Substitutions in a nanobody against a ribosomal subunit interface protein

The target is the ribosomal subunit interface protein from the Parcubacteria group.

Target sequence: MIMQTRVKATNYRMTPKVADYLDERLAALEKFLGEHAALARVEVEVGRDAGRPRHGANIYFAEIRIIYPGGKSAYATNHSASVNGAIDDVKEEMERQLRKRKRTTMSTARKGGAKAKRMLRGT

Starting nanobody, numbered sequentially along the chain: EVQLVESGGGLVQPGRSLTLSCAASGFDFLIGVFGWYRQAPGKQRELVAAIQFKRTYYADSVKGRFTISRDNAKNSIYLQMNSLRPEDTALYYCAAGDFFNEENPYWGQGTQVTVSS

This is the structural model for those sequences.
Amino acid sequence: MIMQTRVKATNYRMTPKVADYLDERLAALEKFLGEHAALARVEVEVGRDAGRPRHGANIYFAEIRIIYPGGKSAYATNHSASVNGAIDDVKEEMERQLRKRKRTTMSTARKGGAKAKRMLRGT
Amino acid sequence: EVQLVESGGGLVQPGRSLTLSCAASGFDFLIGVFGWYRQAPGKQRELVAAIQFKRTYYADSVKGRFTISRDNAKNSIYLQMNSLRPEDTALYYCAAGDFFNEENPYWGQGTQVTVSS
């Protein structure tokens, strides 16, 4: 089962070249998620800012939201001078957040085990 | 206006091949998610294959026998069905939309595939 992905283009006309670029990055993200990819829902938006730029020459943006079973989610957004740059930056930010979550879970489990035993006994 | 038009169904003998086609309009075809569902009499509609960009999915029952593909220039999706079996007999629907997110996809009218000795 493939990673469930919804893609939206905002104030921007997706070209075949950009679509191929995005597809390659989504495939890499799917591999990064591994066995969890089939359980996740992914929402991707790419586009161009409307109105006055808030990020200087970085007028293109990309956004990734990953929604897991049980209601947890991860979110990243980035701007760049090119749409492909925004895609790269947001994917790298998302992967960084997912690695941090994995490390924090391992660290918390190690520390929490000793505390949990003491707390259960003292209740 | 969203339209999906299937074609290519028919009656074939077991072991033969068919190609189903689906012409899509009213979508941003390039970023859309497309798939083929089938429904046999008395059964629920099931996802057979899906494609988004170049990424594909197949139900286990058809892996290695069926191939989904797309032609962006023609706004068309295809299902190549090889080594057909009687249990592949069904009404086949082209679908578009967020069917992976449990939303109702847009459906075509369906094309009948009958595999019989």

All structures and binding effects described here are computed predictions, and none has been measured.

The first candidate puts F53R/F100L on the starting binder, our initial template, and predicted binding falls sharply. Binder F53, in CDR2, had nestled among target V7, A19, L22, D23 and L26, while F100, in CDR3, lay against target Q4. No reliable pose emerges now. A charged arginine probably suits that largely hydrophobic patch poorly, though this pair cannot separate the two effects.

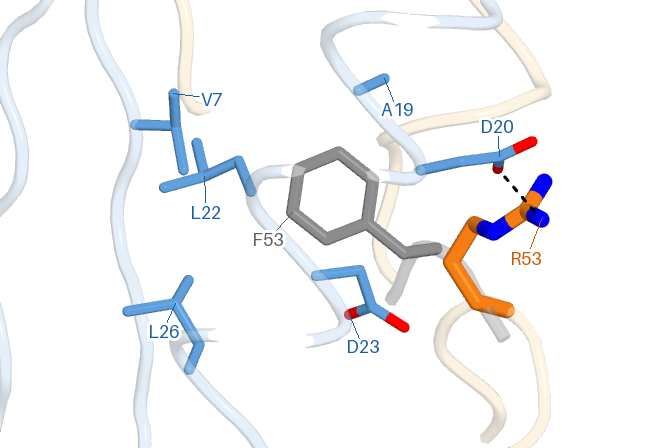
Binder F53R, with the old side chain gray, the new one orange, and target V7, A19, D20, L22, D23 and L26 blue. Here and below, any dashes link polar atoms that lie close in one sampled model; the discussion ignores those that don't recur across predictions.

K54Y is predicted to leave the binder holding the target less tightly. This CDR2 lysine forms a salt bridge with target D20 and a backbone hydrogen bond to target D23. Tyrosine only grazes these two helix aspartates, and losing those polar interactions is the likely cost.

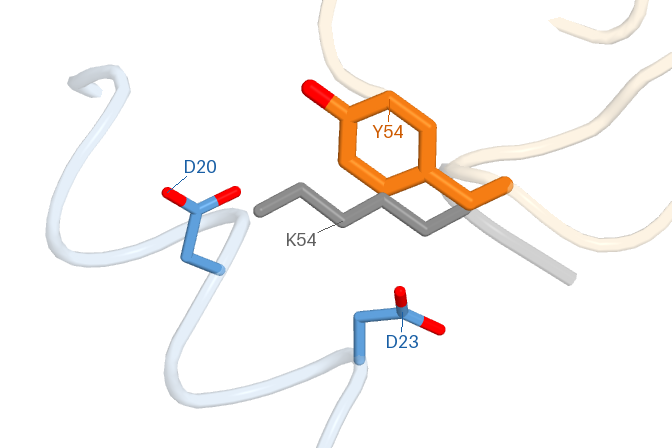
Binder K54Y beside target D20 and D23.

What F100L alone produces is essentially unaltered predicted binding, and the template stays. Leucine merely brushes target Q4, so the ring's packing there seems dispensable. That points to F53R as the main trouble in the first candidate.

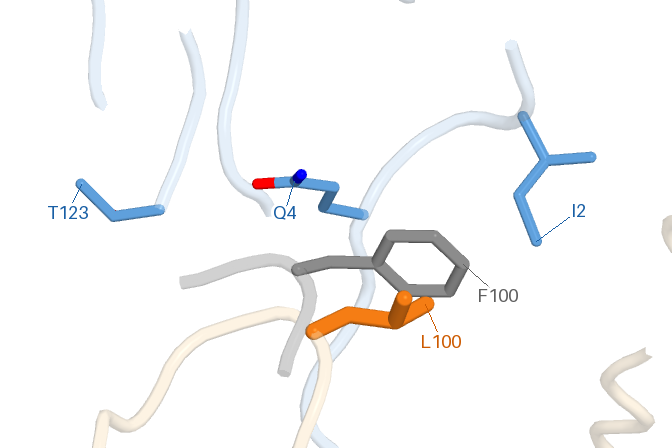
Binder F100L with target I2, Q4 and T123.

With K54F on the binder, computed binding is down against the template. The backbone hydrogen bond to target D23 survives, but the salt bridge to D20 does not. Both aromatic replacements remove the positive charge, which is probably what this acidic helix face favors.

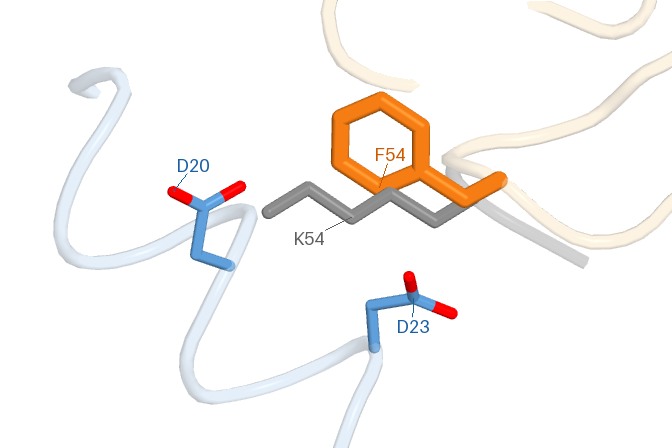
Binder K54F beside target D20 and D23.

N101I is expected to make the binder grip more tightly, and it becomes the template. In CDR3, the asparagine skimmed target R6, and isoleucine skims Q4 on the same strand. Binder I31 gains packing with target K8, and binder F99 with target Q4, while binder Y57 and F100 lose theirs with target I2 and Q4, respectively. The benefit may come from how the loop settles.

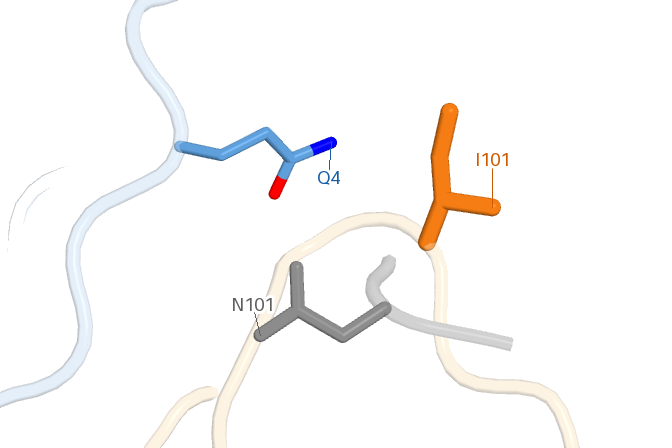
Binder N101I near target Q4, with the old binder overlaid on the new pose.

What I101L yields is about the same modelled affinity, so isoleucine stays. Leucine gives up the light touch on target Q4 without evident cost, suggesting that hydrophobic character at this position matters more than that contact.

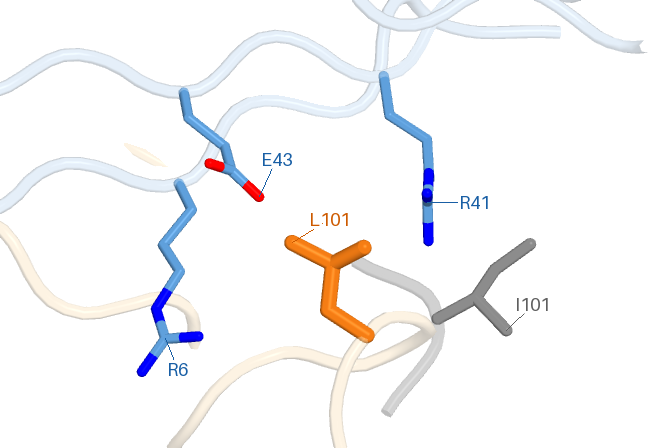
Binder I101L with target R6, R41 and E43, the old binder overlaid on the new pose.

F100Q on the binder sends predicted binding down. In this template the phenylalanine rests against target I2, whereas glutamine finds no lasting partner, and neighboring binder F99 comes away from target Q4. Since leucine was tolerated earlier, the position appears to prefer a nonpolar side chain.

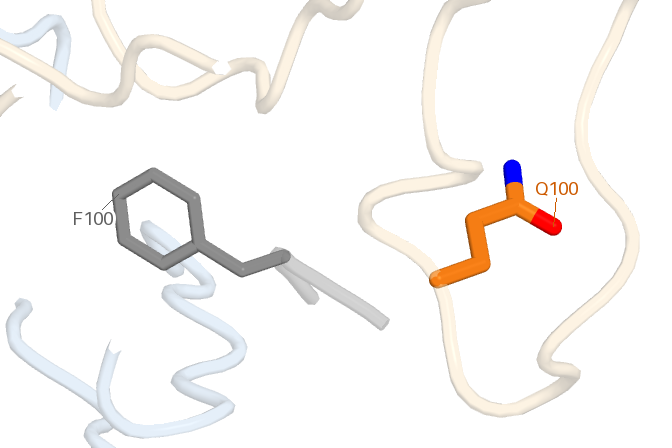
Binder F100Q, the old binder overlaid on the new pose, with no target residue near enough to draw.

T56I/F100L leaves the binder more tightly bound in the prediction, and both substitutions enter the template. In CDR2, I56 loses the threonine's glancing contact with target I2. Binder L100 keeps the packing against I2 and adds a backbone hydrogen bond to target Q4. Meanwhile binder R55 trades its salt bridge with target D23 for a hydrogen bond to the backbone of target M3. F100L was neutral in an earlier background and T56I is untested alone, so neither can take the credit.

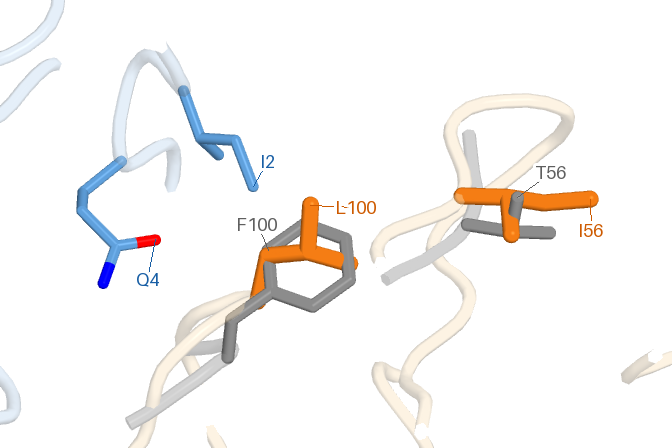
Binder T56I/F100L with target I2 and Q4.

What V33Q produces is much weaker predicted binding. The CDR1 valine has no persistent target contact, while glutamine reaches just to the target's I2 through T5 segment. Binder L100 loses its packing with target I2, although binder F53 gains target L26 and binder E102 pairs with target R41. A longer, polar side chain may crowd this segment without bonding to it.

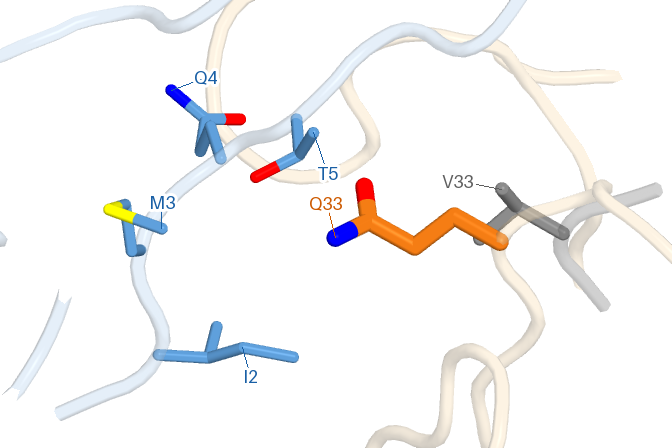
Binder V33Q beside target I2, M3, Q4 and T5.

With F53R/L100V on the binder, computed binding drops far below the template's. Binder F53 had packed against target V7, A19, L22 and D23, and binder L100 had engaged target I2 and Q4. Now the complex cannot be placed with confidence. Both candidates carrying R53 behave this way, which implicates arginine, though valine may contribute.

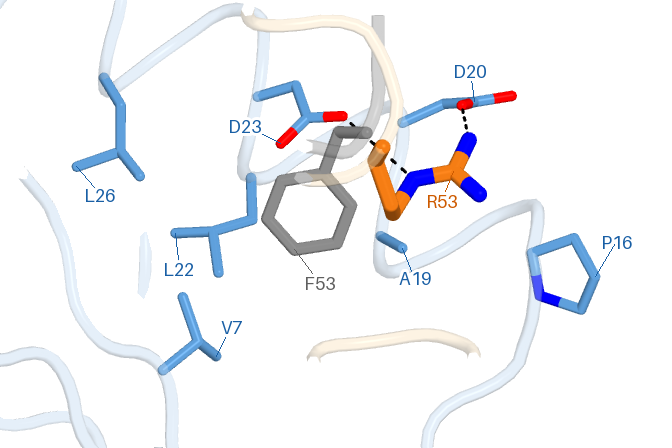
Binder F53R among target V7, P16, A19, D20, L22, D23 and L26.

P105V is predicted to loosen the binder's hold. Neither residue at this CDR3 position steadily touches the target, yet the pose moves. Binder D98 loses packing with target R6, and binder F99 with target Q4 and T5, while binder F53 and L100 gain packing with target L26 and Q4, respectively. Proline's restricted backbone may help hold CDR3 against the strand.

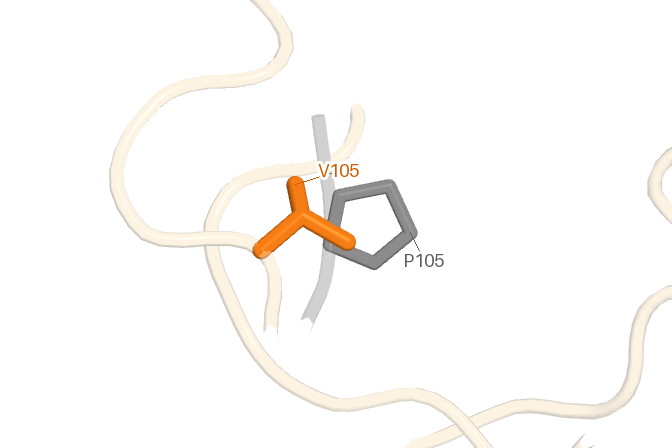
Binder P105V, with no target residue near enough to draw.

What F99P/I101N brings is a large loss of modelled affinity. Binder F99 had spread across target Q4, T5, R6 and R41, and in this template I101 both packs against target Q4 and makes a backbone hydrogen bond to it. Neither replacement keeps a stable contact. Binder R55 also loses its bond to target M3, and binder D98 its packing with target R6. Removing the ring and undoing an earlier gain plausibly both hurt.

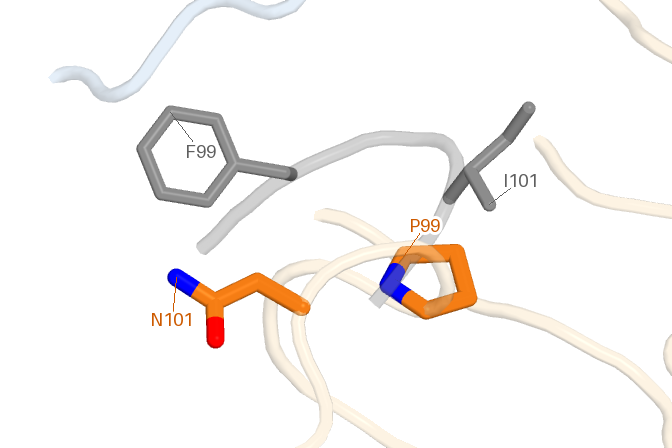
Binder F99P/I101N, the old binder overlaid on the new pose, with no target residue near enough to draw.

L30V on the binder takes predicted binding up, and this candidate becomes the template. The CDR1 leucine lay against target M14, T15, P16 and A19, where a loop enters the helix, and valine keeps only M14 and P16. Binder Q52 also loses packing with target T5, and binder R55 a salt bridge with target E30. A compact side chain may fit more comfortably, but the contacts do not explain the gain.

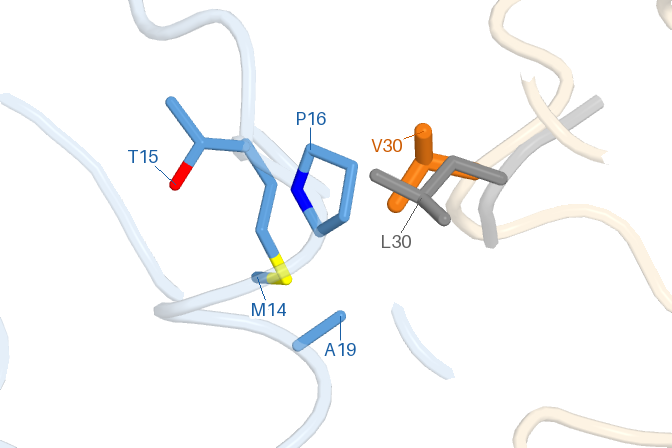
Binder L30V against target M14, T15, P16 and A19.

V30L/I101G is expected to leave the binder far less tightly bound. Leucine regains target T15, and binder Q52 again packs against target T5, but glycine loses both the packing and the backbone hydrogen bond with target Q4. Reversing L30V presumably accounts for some of the loss, and glycine may add to it by making CDR3 more flexible.

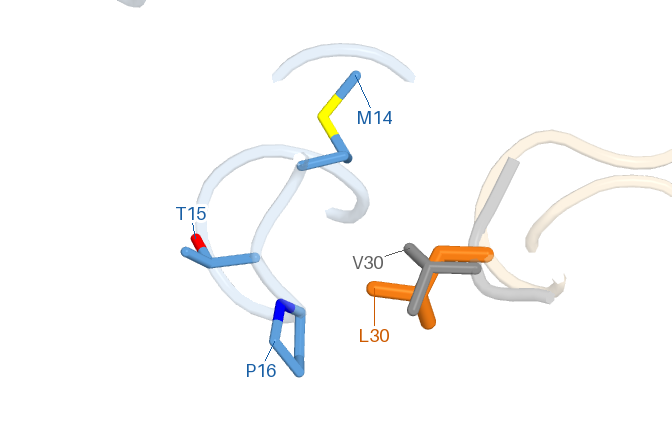
Binder V30L with target M14, T15 and P16, the old binder overlaid on the new pose.

What V33Q produces on the current template is, again, much weaker predicted binding. This time glutamine, like valine, makes no lasting target contact, so direct crowding cannot be the whole explanation. Binder E102 and E103 gain salt bridges with target R41, but binder L100 once more leaves target I2. That shared loss suggests that V33 helps position CDR3.

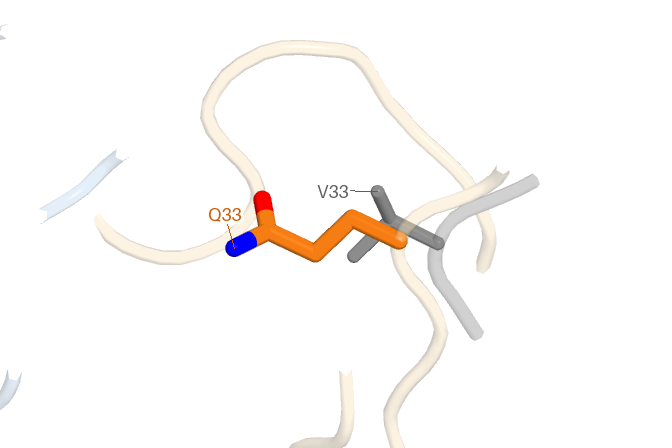
Binder V33Q, with no target residue near enough to draw.

With E102S on the binder, computed binding is about level, and the template stays. Neither glutamate nor serine holds a contact with the target from this CDR3 position, which fits the lack of effect.

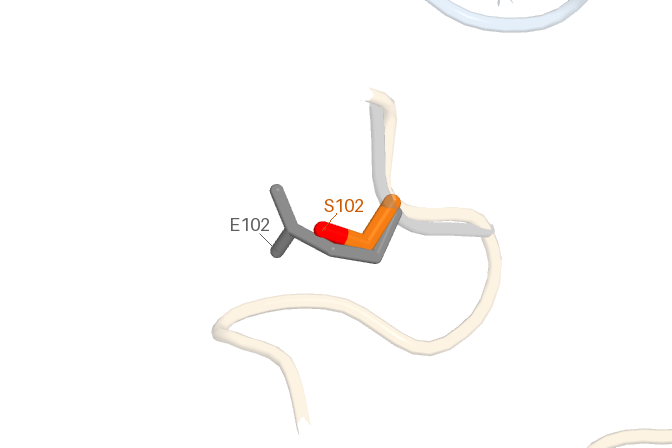
Binder E102S, the old binder overlaid on the new pose, with no target residue near enough to draw.

The best design overall carries L30V/T56I/F100L/N101I. It is predicted to bind far better than the starting nanobody, with a confidently modelled interface.

Final sequence: EVQLVESGGGLVQPGRSLTLSCAASGFDFVIGVFGWYRQAPGKQRELVAAIQFKRIYYADSVKGRFTISRDNAKNSIYLQMNSLRPEDTALYYCAAGDFLIEENPYWGQGTQVTVSS

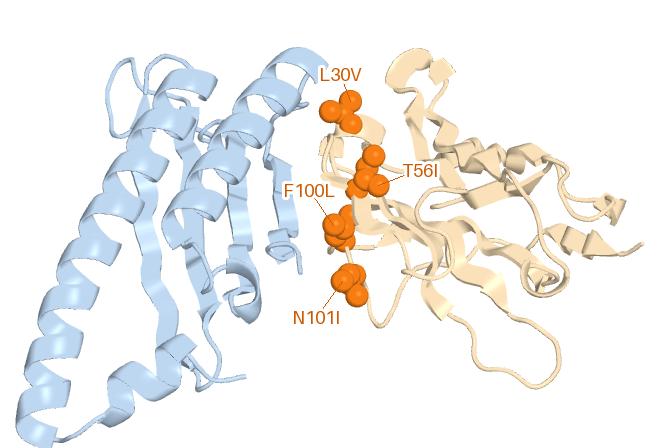
The final complex, with the target pale blue, the binder pale orange and the L30V/T56I/F100L/N101I side chains as orange spheres.

The predictions favor a binder that engages both the target's helix and its N-terminal strand. On the helix side, they favor F53 in the hydrophobic patch around target V7, A19 and L22, and a positive K54 facing target D20. In CDR1, valine is preferred to leucine at position 30, against target M14 and P16, while binder I31 covers target K8 and M14.

Along the strand, binder Q52 bonds to the backbone of target T5, binder D98 pairs with target R6, and binder Y57 meets nearby target I2, though none of these is varied. The favored CDR3 has a hydrophobic run: aromatic F99 across target Q4 to R6 and R41, a nonpolar residue at 100 against target I2, and an aliphatic one at 101 near target Q4. Binder V33 and P105 are worth keeping, probably for loop support, whereas position 102 tolerates serine. The predictions argue against arginine at binder position 53, aromatics at 54, glutamine at 33 or 100, and stripping the hydrophobic side chains from 99 to 101.